Student: This site on an Actinomycetes thioesterase mixes greasy, methionine-rich helices with loops bearing both positive and negative charges. How does a nanobody suit such a surface?

The target is: MAIKKPGRWPFLPLPAGDGPVLLCLPYSGVGASSYRNWPRDLDGTLIRALQPPGRENRFREPRPATHREFSESLTGFLTELGDRPYGFFAHCGAVPYALDTAFHLQDRGLPLPRRIIASSWGPPDEGLYGPLNFVDLDRHDFVAEVRSMARKMGGEIPPEMAAMGAEILRHDQVVQRRYVYPAGRTVPVPVTVVGWSDDEIVPPDQVLHGWDRVAESDYRTLTGTHFAFLDCPPGLRSLLATALTPAG

The starting nanobody is: QVQLQESGGGLVQPGGSLRLSCAASGFTLDDYFMYWVRQAPEKGLEWVSTIVPGTSETYYKESVKGRFTVSRDNAKNTLYLQMNSLKPEDAAQYYCATSQSLLGLLKEFYRGQGTQVTVSS

Backbone model:
Amino acid sequence: MAIKKPGRWPFLPLPAGDGPVLLCLPYSGVGASSYRNWPRDLDGTLIRALQPPGRENRFREPRPATHREFSESLTGFLTELGDRPYGFFAHCGAVPYALDTAFHLQDRGLPLPRRIIASSWGPPDEGLYGPLNFVDLDRHDFVAEVRSMARKMGGEIPPEMAAMGAEILRHDQVVQRRYVYPAGRTVPVPVTVVGWSDDEIVPPDQVLHGWDRVAESDYRTLTGTHFAFLDCPPGLRSLLATALTPAG
Amino acid sequence: QVQLQESGGGLVQPGGSLRLSCAASGFTLDDYFMYWVRQAPEKGLEWVSTIVPGTSETYYKESVKGRFTVSRDNAKNTLYLQMNSLKPEDAAQYYCATSQSLLGLLKEFYRGQGTQVTVSS
């Protein structure tokens, strides 16, 4: 019998305590390092980037083939939190993973996140978003895509290394296209929906409506492009600082 | 405290060989993407080689492929670059570097002080 050990889901150690934790899901094609410019703490809320199996320092572990495999692995870590409050932040293609995890937790009667912050993703019952979900997976130049992402993150990636990133990104699109929102279900936690004013990849007019059908939701518009979140700009910091505060 | 210390550079003739070493302290080398990068005078950093954490999988700049071999010794927490068939264009300051990111953005590397490789014709 092969027993999968719980992964190293929080990339940085989570110190003992009972204060709230915002768990940040990584952006497509990369891992926890996508949050390297984020603060580790914001007004008493700990911020911890999640490291999925198959990413960065977990490269030896098989990548989840479905959202449910991702959710099952993550749930192993989440049960170790006990009664500690937590929430999710997810951007673009990471949002369905946060949603599936919440439904999985609900189905198992396990503690739910206080809130999901869903950035640059439209109503999940209407389908998928972003152009990569609609390209021909066998003909799209994922090497060029990874190199473009690196330039937008302010750097360069060697072409020889881009091939590894391209395979990971392509795999993420294969998995994402399998996602189907469970018909008739309501997300079991409040969702803060964030649109970015200059987002040309998932424009805010695709994001900032329609979530009311599936969730108790509120909407925020922040200034910036699709990639502005990587630097945790002041508008996002303000939102995150109070995101897990109990409502009165 | 993270530290990387390169050694093993020197003067060689074209076609010669050198073996560079990089002693790492303050972290477990096998948990991170490890890189060799180099910088010739008045040029930017150039990626040379990568070894993938927890595996024996390696990547090389095309111009050094087949001539250079990156490896690590986990018991000594040390990274190596075996350089064979050296050419004048390989002359540079060589750095051992690490990054947490798969993308390996050159500006985000933490690196040591480097070791000089000189190839005289």
């Amino acid at each position: 019998m092969a027993i999968k050990k719980p992964g190293r889901w929080p990339f940085l150690p989570l110190p003992a305590g009972d204060g709230p934790v915002l768990l940040c899901l990584p952006y497509s094609g990369v891992g926890a390092s996508s949050y390297r410019n984020w603060p580790r703490d914001l007004d008493g809320t700990l911020i911890r980037a999640l490291q999925p199996p198959g990413r960065e320092n977990r490269f030896r572990e098989p990548r989840p083939a479905t959202h449910r495999e991702f959710s099952e692995s993550l749930t192993g870590f989440l049960t170790e939190l006990g009664d500690r409050p937590y929430g999710f932040f997810a951007h673009c293609g990471a949002v369905p993973y946060a949603l599936d995890t919440a439904f999985h937790l609900q189905d198992r009667g396990l503690p739910l996140p206080r809130r999901i912050i869903a950035s640059s993703w439209g109503p999940p019952d209407e389908g998928l978003y972003g152009p990569l979900n609609f390209v021909d997976l066998d003909r799209h130049d994922f090497v060029a895509e990874v190199r473009s992402m690196a330039r937008k993150m302010g750097g360069e990636i060697p072409p020889e290394m881009a091939a590894m990133g391209a395979e990971i990104l392509r795999h993420d699109q294969v998995v994402q296209r399998r996602y189907v929102y469970p018909a008739g279900r309501t997300v079991p936690v409040p969702v803060t929906v964030v649109g970015w004013s200059d987002d040309e990849i998932v424009p805010p007019d695709q994001v900032l409506h329609g979530w009311d059908r599936v969730a108790e939701s509120d909407y925020r518009t922040l200034t910036g492009t699709h990639f502005a979140f990587l630097d945790c700009p002041p508008g996002l910091r303000s939102l995150l600082a109070t995101a897990l505060t109990p409502a009165g | 405290q993270v530290q990387l210390q390169e050694s093993g550079g020197g003067l060689v003739q074209p076609g010669g060989s050198l073996r560079l070493s990089c002693a790492a302290s303050g972290f477990t080398l096998d948990d991170y993407f490890m890189y060799w990068v180099r910088q010739a005078p008045e040029k930017g950093l150039e990626w040379v080689s990568t070894i993938v954490p927890g595996t024996s999988e390696t990547y090389y700049k095309e111009s050094v492929k087949g001539r250079f071999t990156v490896s690590r010794d986990n018991a000594k927490n040390t990274l190596y670059l075996q350089m064979n068939s050296l050419k004048p264009e390989d002359a540079a300051q060589y750095y051992c570097a690490t990054s947490q990111s798969l993308l390996g953005l050159l500006k985000e590397f933490y690196r040591g002080q480097g070791t000089q490789v000189t190839v005289s014709s």

Tutor: Every structure and binding outcome here is computed rather than measured. Numbering runs sequentially along each chain, without an antibody scheme.

Student: The binder's Leu102, in CDR3, rests against target Met164 and Ile168. Does Leu102Ile impair binding?

Tutor: No, predicted binding is left intact. Isoleucine only grazes target Ile157, Met161 and Met164, but binder Tyr32 gains contacts with target Ile3 and Lys4, perhaps compensating. The start remains the running best.

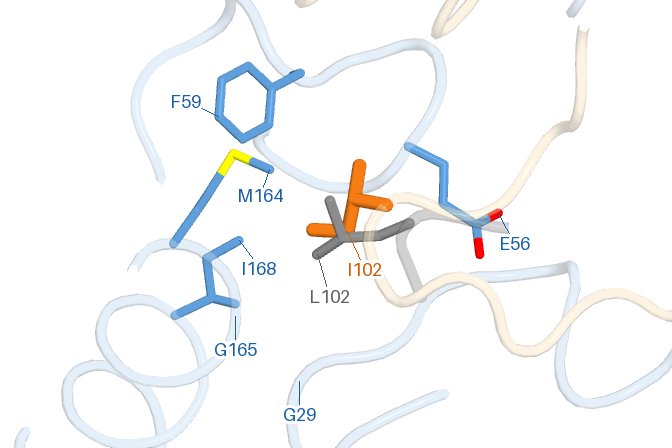
Leu102Ile, with the old side chain gray, the new one orange, and target residues including Met164 and Ile168 blue. Each close-up shows one of several predicted models, with close polar atoms joined by dashes; the description keeps to bonds found in a majority of the models.

Student: Phe33, in CDR1, lies against target Glu56 and Met164. Is binding lost with Phe33Thr?

Tutor: Yes, predicted binding declines. No reliable pose emerges; small, polar threonine probably cannot replace the ring's broad surface.

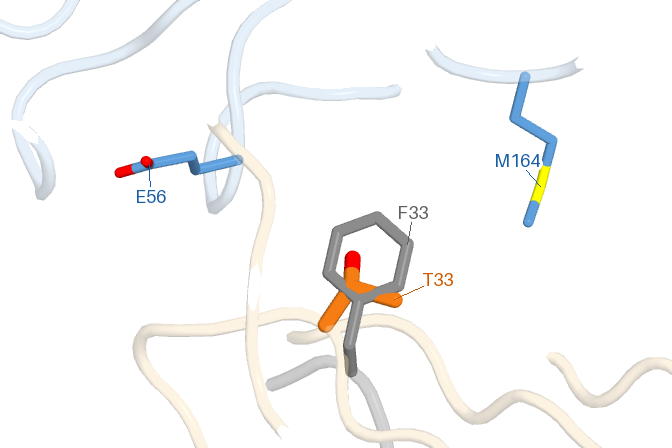
Phe33Thr, with target Glu56 and Met164.

Student: Should I prioritize Phe33Leu, at that same contact?

Tutor: No, deprioritize it; modelled binding falls. The pose is again uncertain, suggesting that greasiness without the ring's size or flatness is insufficient.

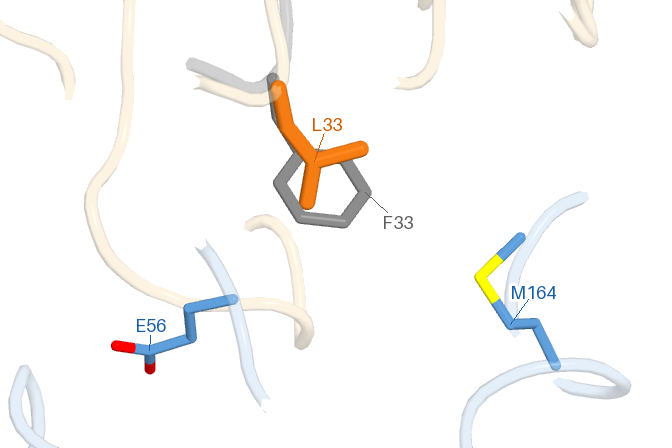
Phe33Leu, with target Glu56 and Met164.

Student: In CDR2, Gly54's backbone hydrogen-bonds to target Arg60, while CDR3's Ser101 brushes target Ser33 and Glu56. Does Gly54Glu+Ser101Thr make a better binder?

Tutor: No, a far worse one is predicted, with no dependable pose. Either larger side chain might crowd its loop.

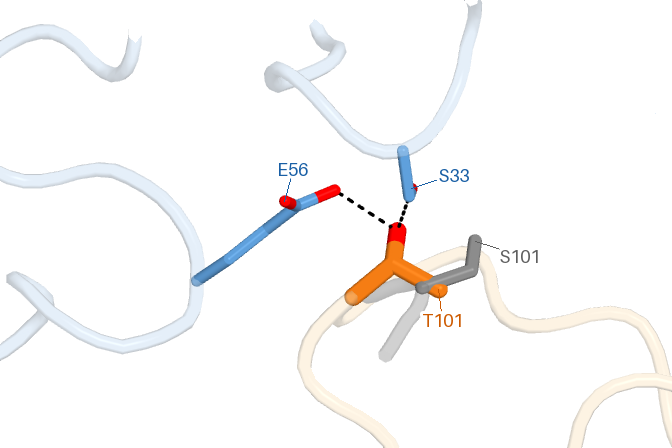
Ser101Thr, with target Ser33 and Glu56.

Student: In CDR3, Lys107 hydrogen-bonds to target Gly154's backbone, and Glu108 forms a salt bridge with target Arg36. Does Lys107Asn+Glu108Asp retain, exceed or fall short of the running best's binding?

Tutor: It is predicted to retain it, and isn't kept. Asn107 has no lasting contact and Asp108 hardly reaches Arg36, so both links seem dispensable, perhaps because water competes for them.

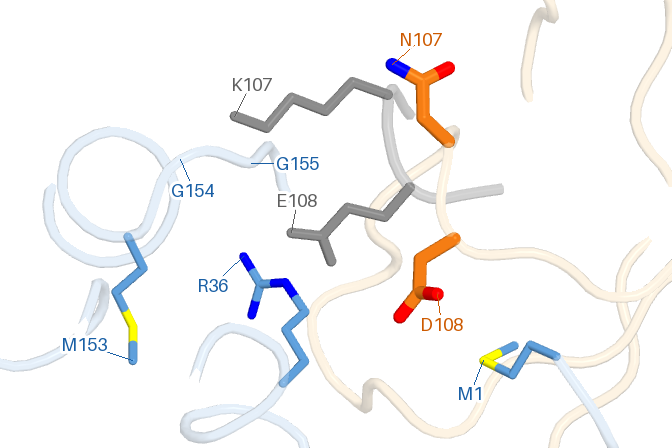
Lys107Asn+Glu108Asp, with target Arg36 and Gly154.

Student: CDR2's Thr55 skims target Arg60, and CDR3's Gly104 skims target Glu156 and Pro158. How would you classify Thr55Gly+Gly104Arg?

Tutor: Affinity-enhancing, by prediction, and it becomes the running best. Gly55 makes no stable contact. Arg104 lies against target Arg36 despite their like charges and hydrogen-bonds to the backbones of target Met153 and Gly154. Binder Leu103 also gains a backbone hydrogen bond with target Glu156. Anchoring this target loop plausibly helps, though neither swap is tested alone.

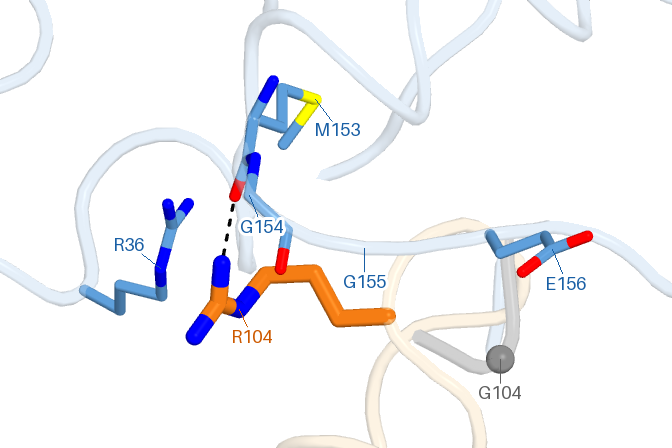
Gly104Arg, with target Arg36, Met153 and Gly154.

Student: In CDR3, Leu102 now touches target Ile157, Met161 and Met164, and Leu105 touches target Pro158. Does Leu102Pro+Leu105Ile impair binding?

Tutor: No, it improves predicted binding, and both swaps carry forward. Pro102 keeps Met164, Ile105 reaches Pro158 and Met161, and binder Glu57 meets target Phe59. Proline may stiffen the loop, or isoleucine may fit the greasy patch better.

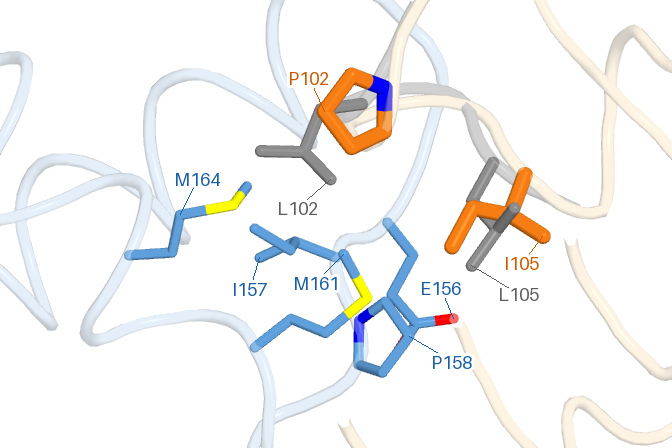
Leu102Pro+Leu105Ile, with target Pro158, Met161 and Met164.

Student: CDR3's Tyr110 leans on target Met1 and Ile3. Is binding lost with Tyr110Asp?

Tutor: No, it's preserved in the model. Aspartate drops those contacts, so the target's N-terminus probably contributes little. The running best stands.

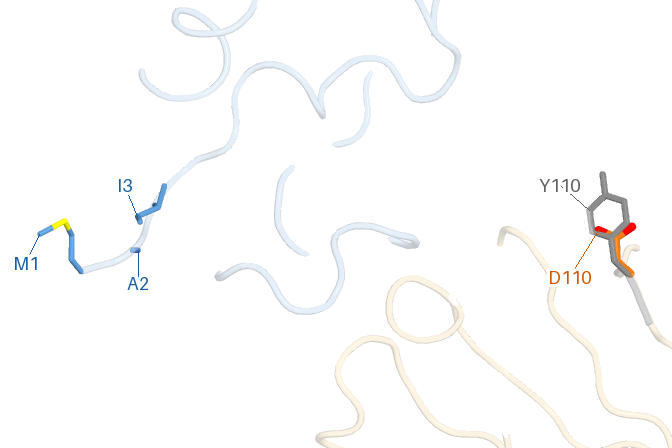
Tyr110Asp, with target Met1, Ala2 and Ile3.

Student: Gly54 now just grazes target Arg60, while Arg104 engages target Arg36, Met153 and Gly154. Should I prioritize Gly54Thr+Arg104Gln?

Tutor: No; expected binding falls sharply, and no trustworthy pose appears. Threonine may strain a turn that needs glycine, or the shorter glutamine may miss the target's backbone.

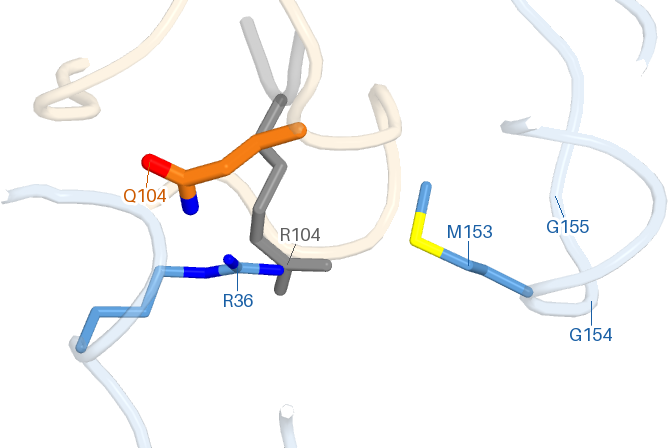
Arg104Gln, with target Arg36, Met153 and Gly154.

Student: CDR2's Pro53 sits against target Phe59, and Tyr110 against target Met1 and Ile3. Does Pro53Thr+Tyr110Trp make a better binder?

Tutor: No, a worse one, as computed. Trp110 keeps tyrosine's partners, but Thr53 only brushes Phe59 and its neighbors. That looser fit may outweigh a new salt bridge between binder Asp31 and target Lys5.

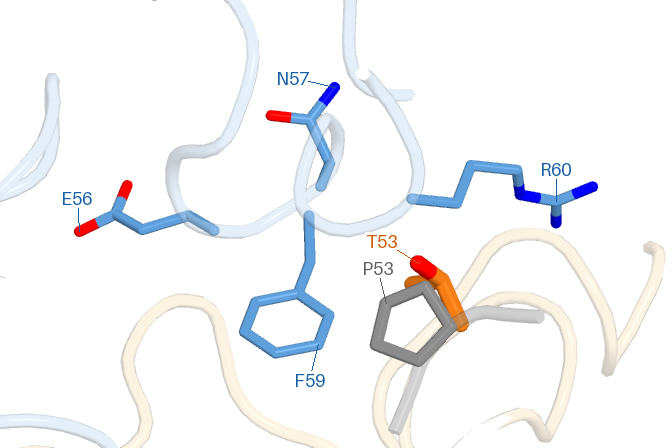
Pro53Thr, with target Glu56, Asn57, Phe59 and Arg60.

Student: CDR3's Phe109 has no persistent target contact. Does Phe109Asp retain, exceed or fall short of the running best's binding?

Tutor: It exceeds it in the prediction, and is kept. Asp109 has no steady partner either, so the effect is presumably indirect. Binder Gln100 gains a hydrogen bond to target Glu56, Leu103 regains contact with target Val30, and Ile105 pairs backbones with target Glu156, although Arg104 loses its bond to target Gly154.

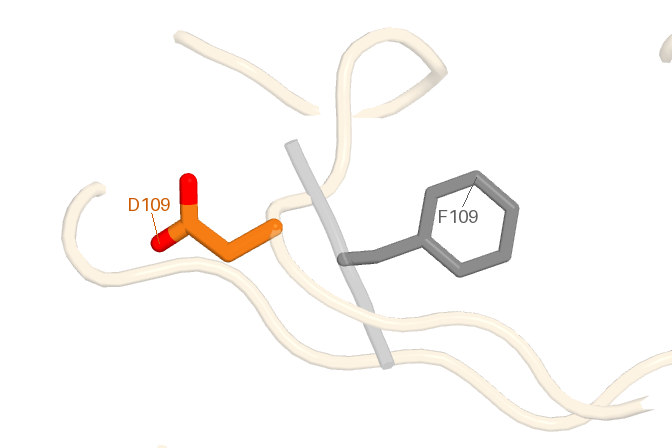
Phe109Asp, with no target residue close enough to draw.

Student: Gly54 still grazes target Arg60, and Arg104 contacts target Arg36 and Met153. How would you classify Gly54Ala+Arg104Asn?

Tutor: Strongly affinity-reducing, as modelled. Ala54 presses on Arg60, while binder Asp30 and Asp31 lose their salt bridges to it. Asn104 lets go of Met153 and scarcely meets Arg36. Either disruption could explain the drop.

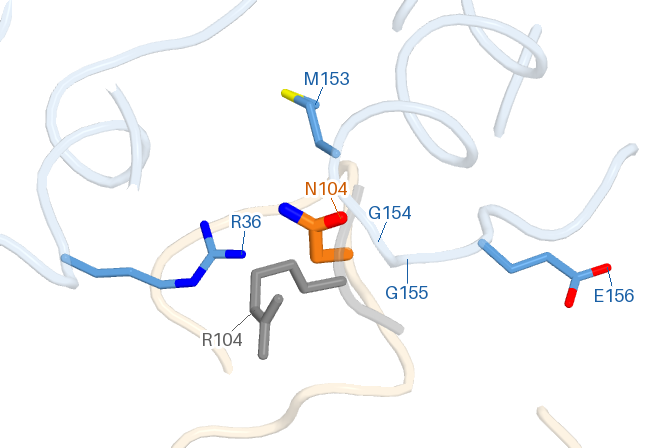
Arg104Asn, with target Arg36, Met153 and Glu156.

Student: CDR3's Gln100 touches target Phe11 and Ser33 and bonds to Glu56, with Arg104 placed as before. Does Gln100Leu+Arg104Leu impair binding?

Tutor: No, computed binding holds, and the running best is unchanged. Leu100 contacts target Phe11 and Arg36, and Leu104 contacts target Arg36 and Met153. Nonpolar packing and relief of charge repulsion may offset the lost hydrogen bonds.

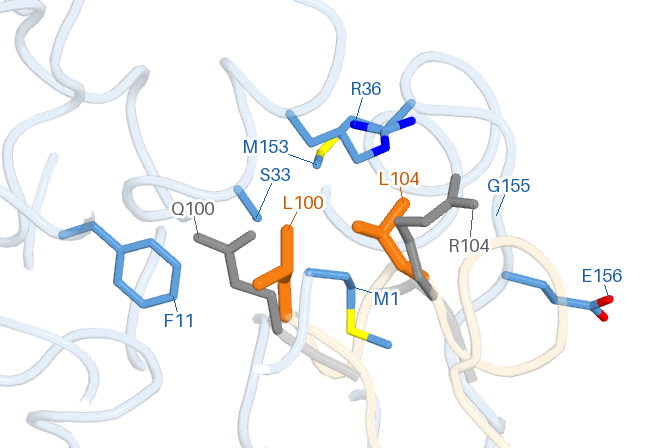
Gln100Leu+Arg104Leu, with target Phe11, Arg36 and Met153.

Student: Phe33 now spans target Glu56, Phe59 and Met164, and Gln100 also bonds to that glutamate. Is binding lost with Phe33His+Gln100Lys?

Tutor: Yes, predicted binding declines steeply. His33 keeps only Glu56, Lys100 touches target Phe11 but sits near target Arg40, and binder Leu103 loses target Val30 and Met149. Weaker hydrophobic packing and repulsion may both contribute.

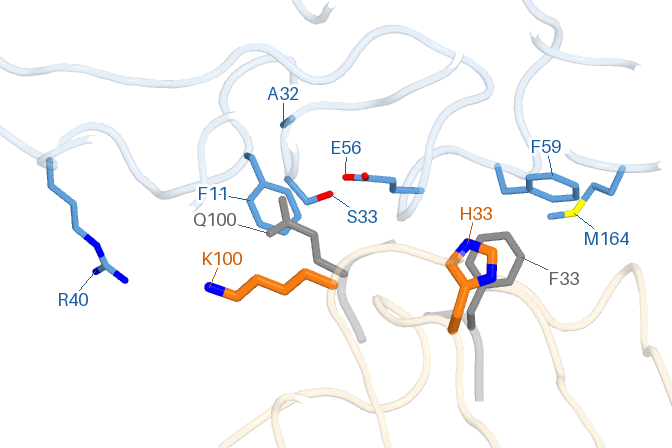
Phe33His+Gln100Lys, with target Phe11, Arg40, Glu56, Phe59 and Met164.

Student: Phe33 has those same partners, and Ser101 lightly touches target Ser33, Glu56 and Met153. Should I prioritize Phe33Ile+Ser101Arg?

Tutor: No, deprioritize it; modelled binding plunges. This mutant has no convincing pose, so ring loss and crowding by arginine are only candidate explanations.

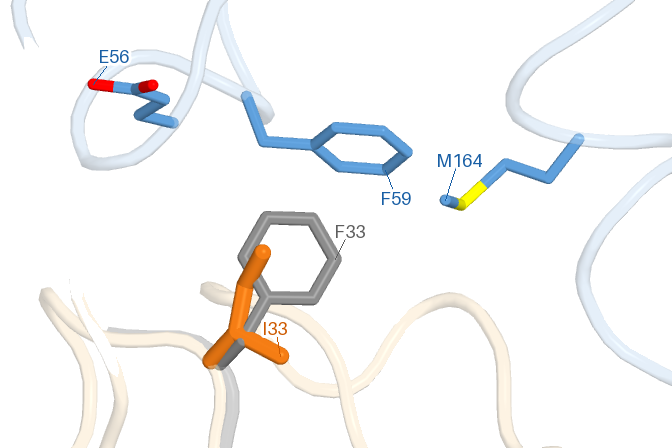
Phe33Ile laid onto the earlier design's pose, with target Glu56, Phe59 and Met164.

Student: CDR1's Asp31 forms a salt bridge with target Arg60, while Ile105 pairs backbones with target Glu156 and touches Pro158 and Met161. Does Asp31Tyr+Ile105Trp make a better binder?

Tutor: No, a much worse one is expected. Tyr31 touches Arg60 without pairing charges. Trp105 still bonds to Glu156's backbone but trades Met161 for target Ile157, and binder Asp30, Glu57 and Gln100 lose interactions too. Lost charge, excess bulk or both may be responsible.

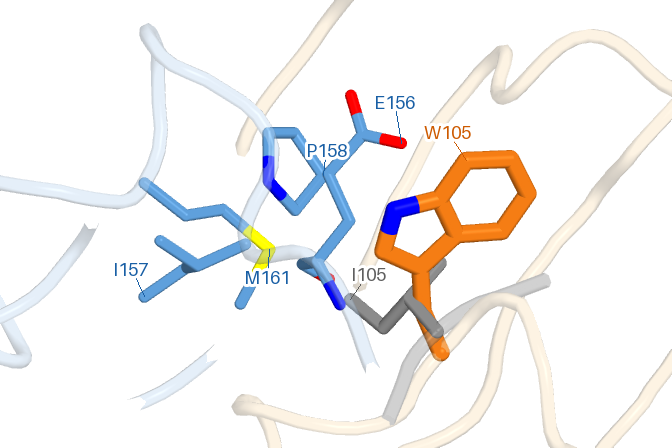
Ile105Trp, with target Glu156, Ile157, Pro158 and Met161.

Student: Which design is best overall?

Tutor: The mutant carrying Thr55Gly+Leu102Pro+Gly104Arg+Leu105Ile+Phe109Asp, predicted to bind far better than the start, with a confidently modelled interface.

Its sequence is: QVQLQESGGGLVQPGGSLRLSCAASGFTLDDYFMYWVRQAPEKGLEWVSTIVPGGSETYYKESVKGRFTVSRDNAKNTLYLQMNSLKPEDAAQYYCATSQSPLRILKEDYRGQGTQVTVSS

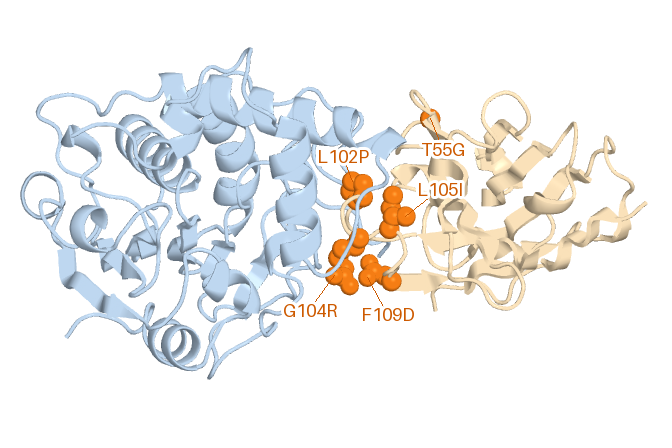
The final complex, with the target pale blue, the binder pale orange and side chains differing from the start as orange spheres.

Student: So what does this target want from a binder?

Tutor: The predictions favor hydrophobic cover for its methionines, edged with polar anchors. Binder Phe33 spans target Glu56, Phe59 and Met164, and neither leucine nor threonine substitutes. Binder Trp47 and Tyr59, never varied, cover target Met161. In CDR3, nonpolar Pro102, Leu103 and Ile105 suit the greasy patch, the latter two also pairing backbones with target Glu156.

At the edges, the models favor acidic binder residues 30 and 31 beside target Arg60, and a residue 104 that reaches target Arg36 and Met153: arginine, or leucine alongside Leu100. Aspartate beats phenylalanine at binder position 109, while 107, 108 and 110 appear tolerant.

They argue against losing the binder's Phe33 and, on evidence from paired swaps only, against replacing its Pro53 or Gly54, enlarging Ser101, or placing lysine at 100 or tryptophan at 105.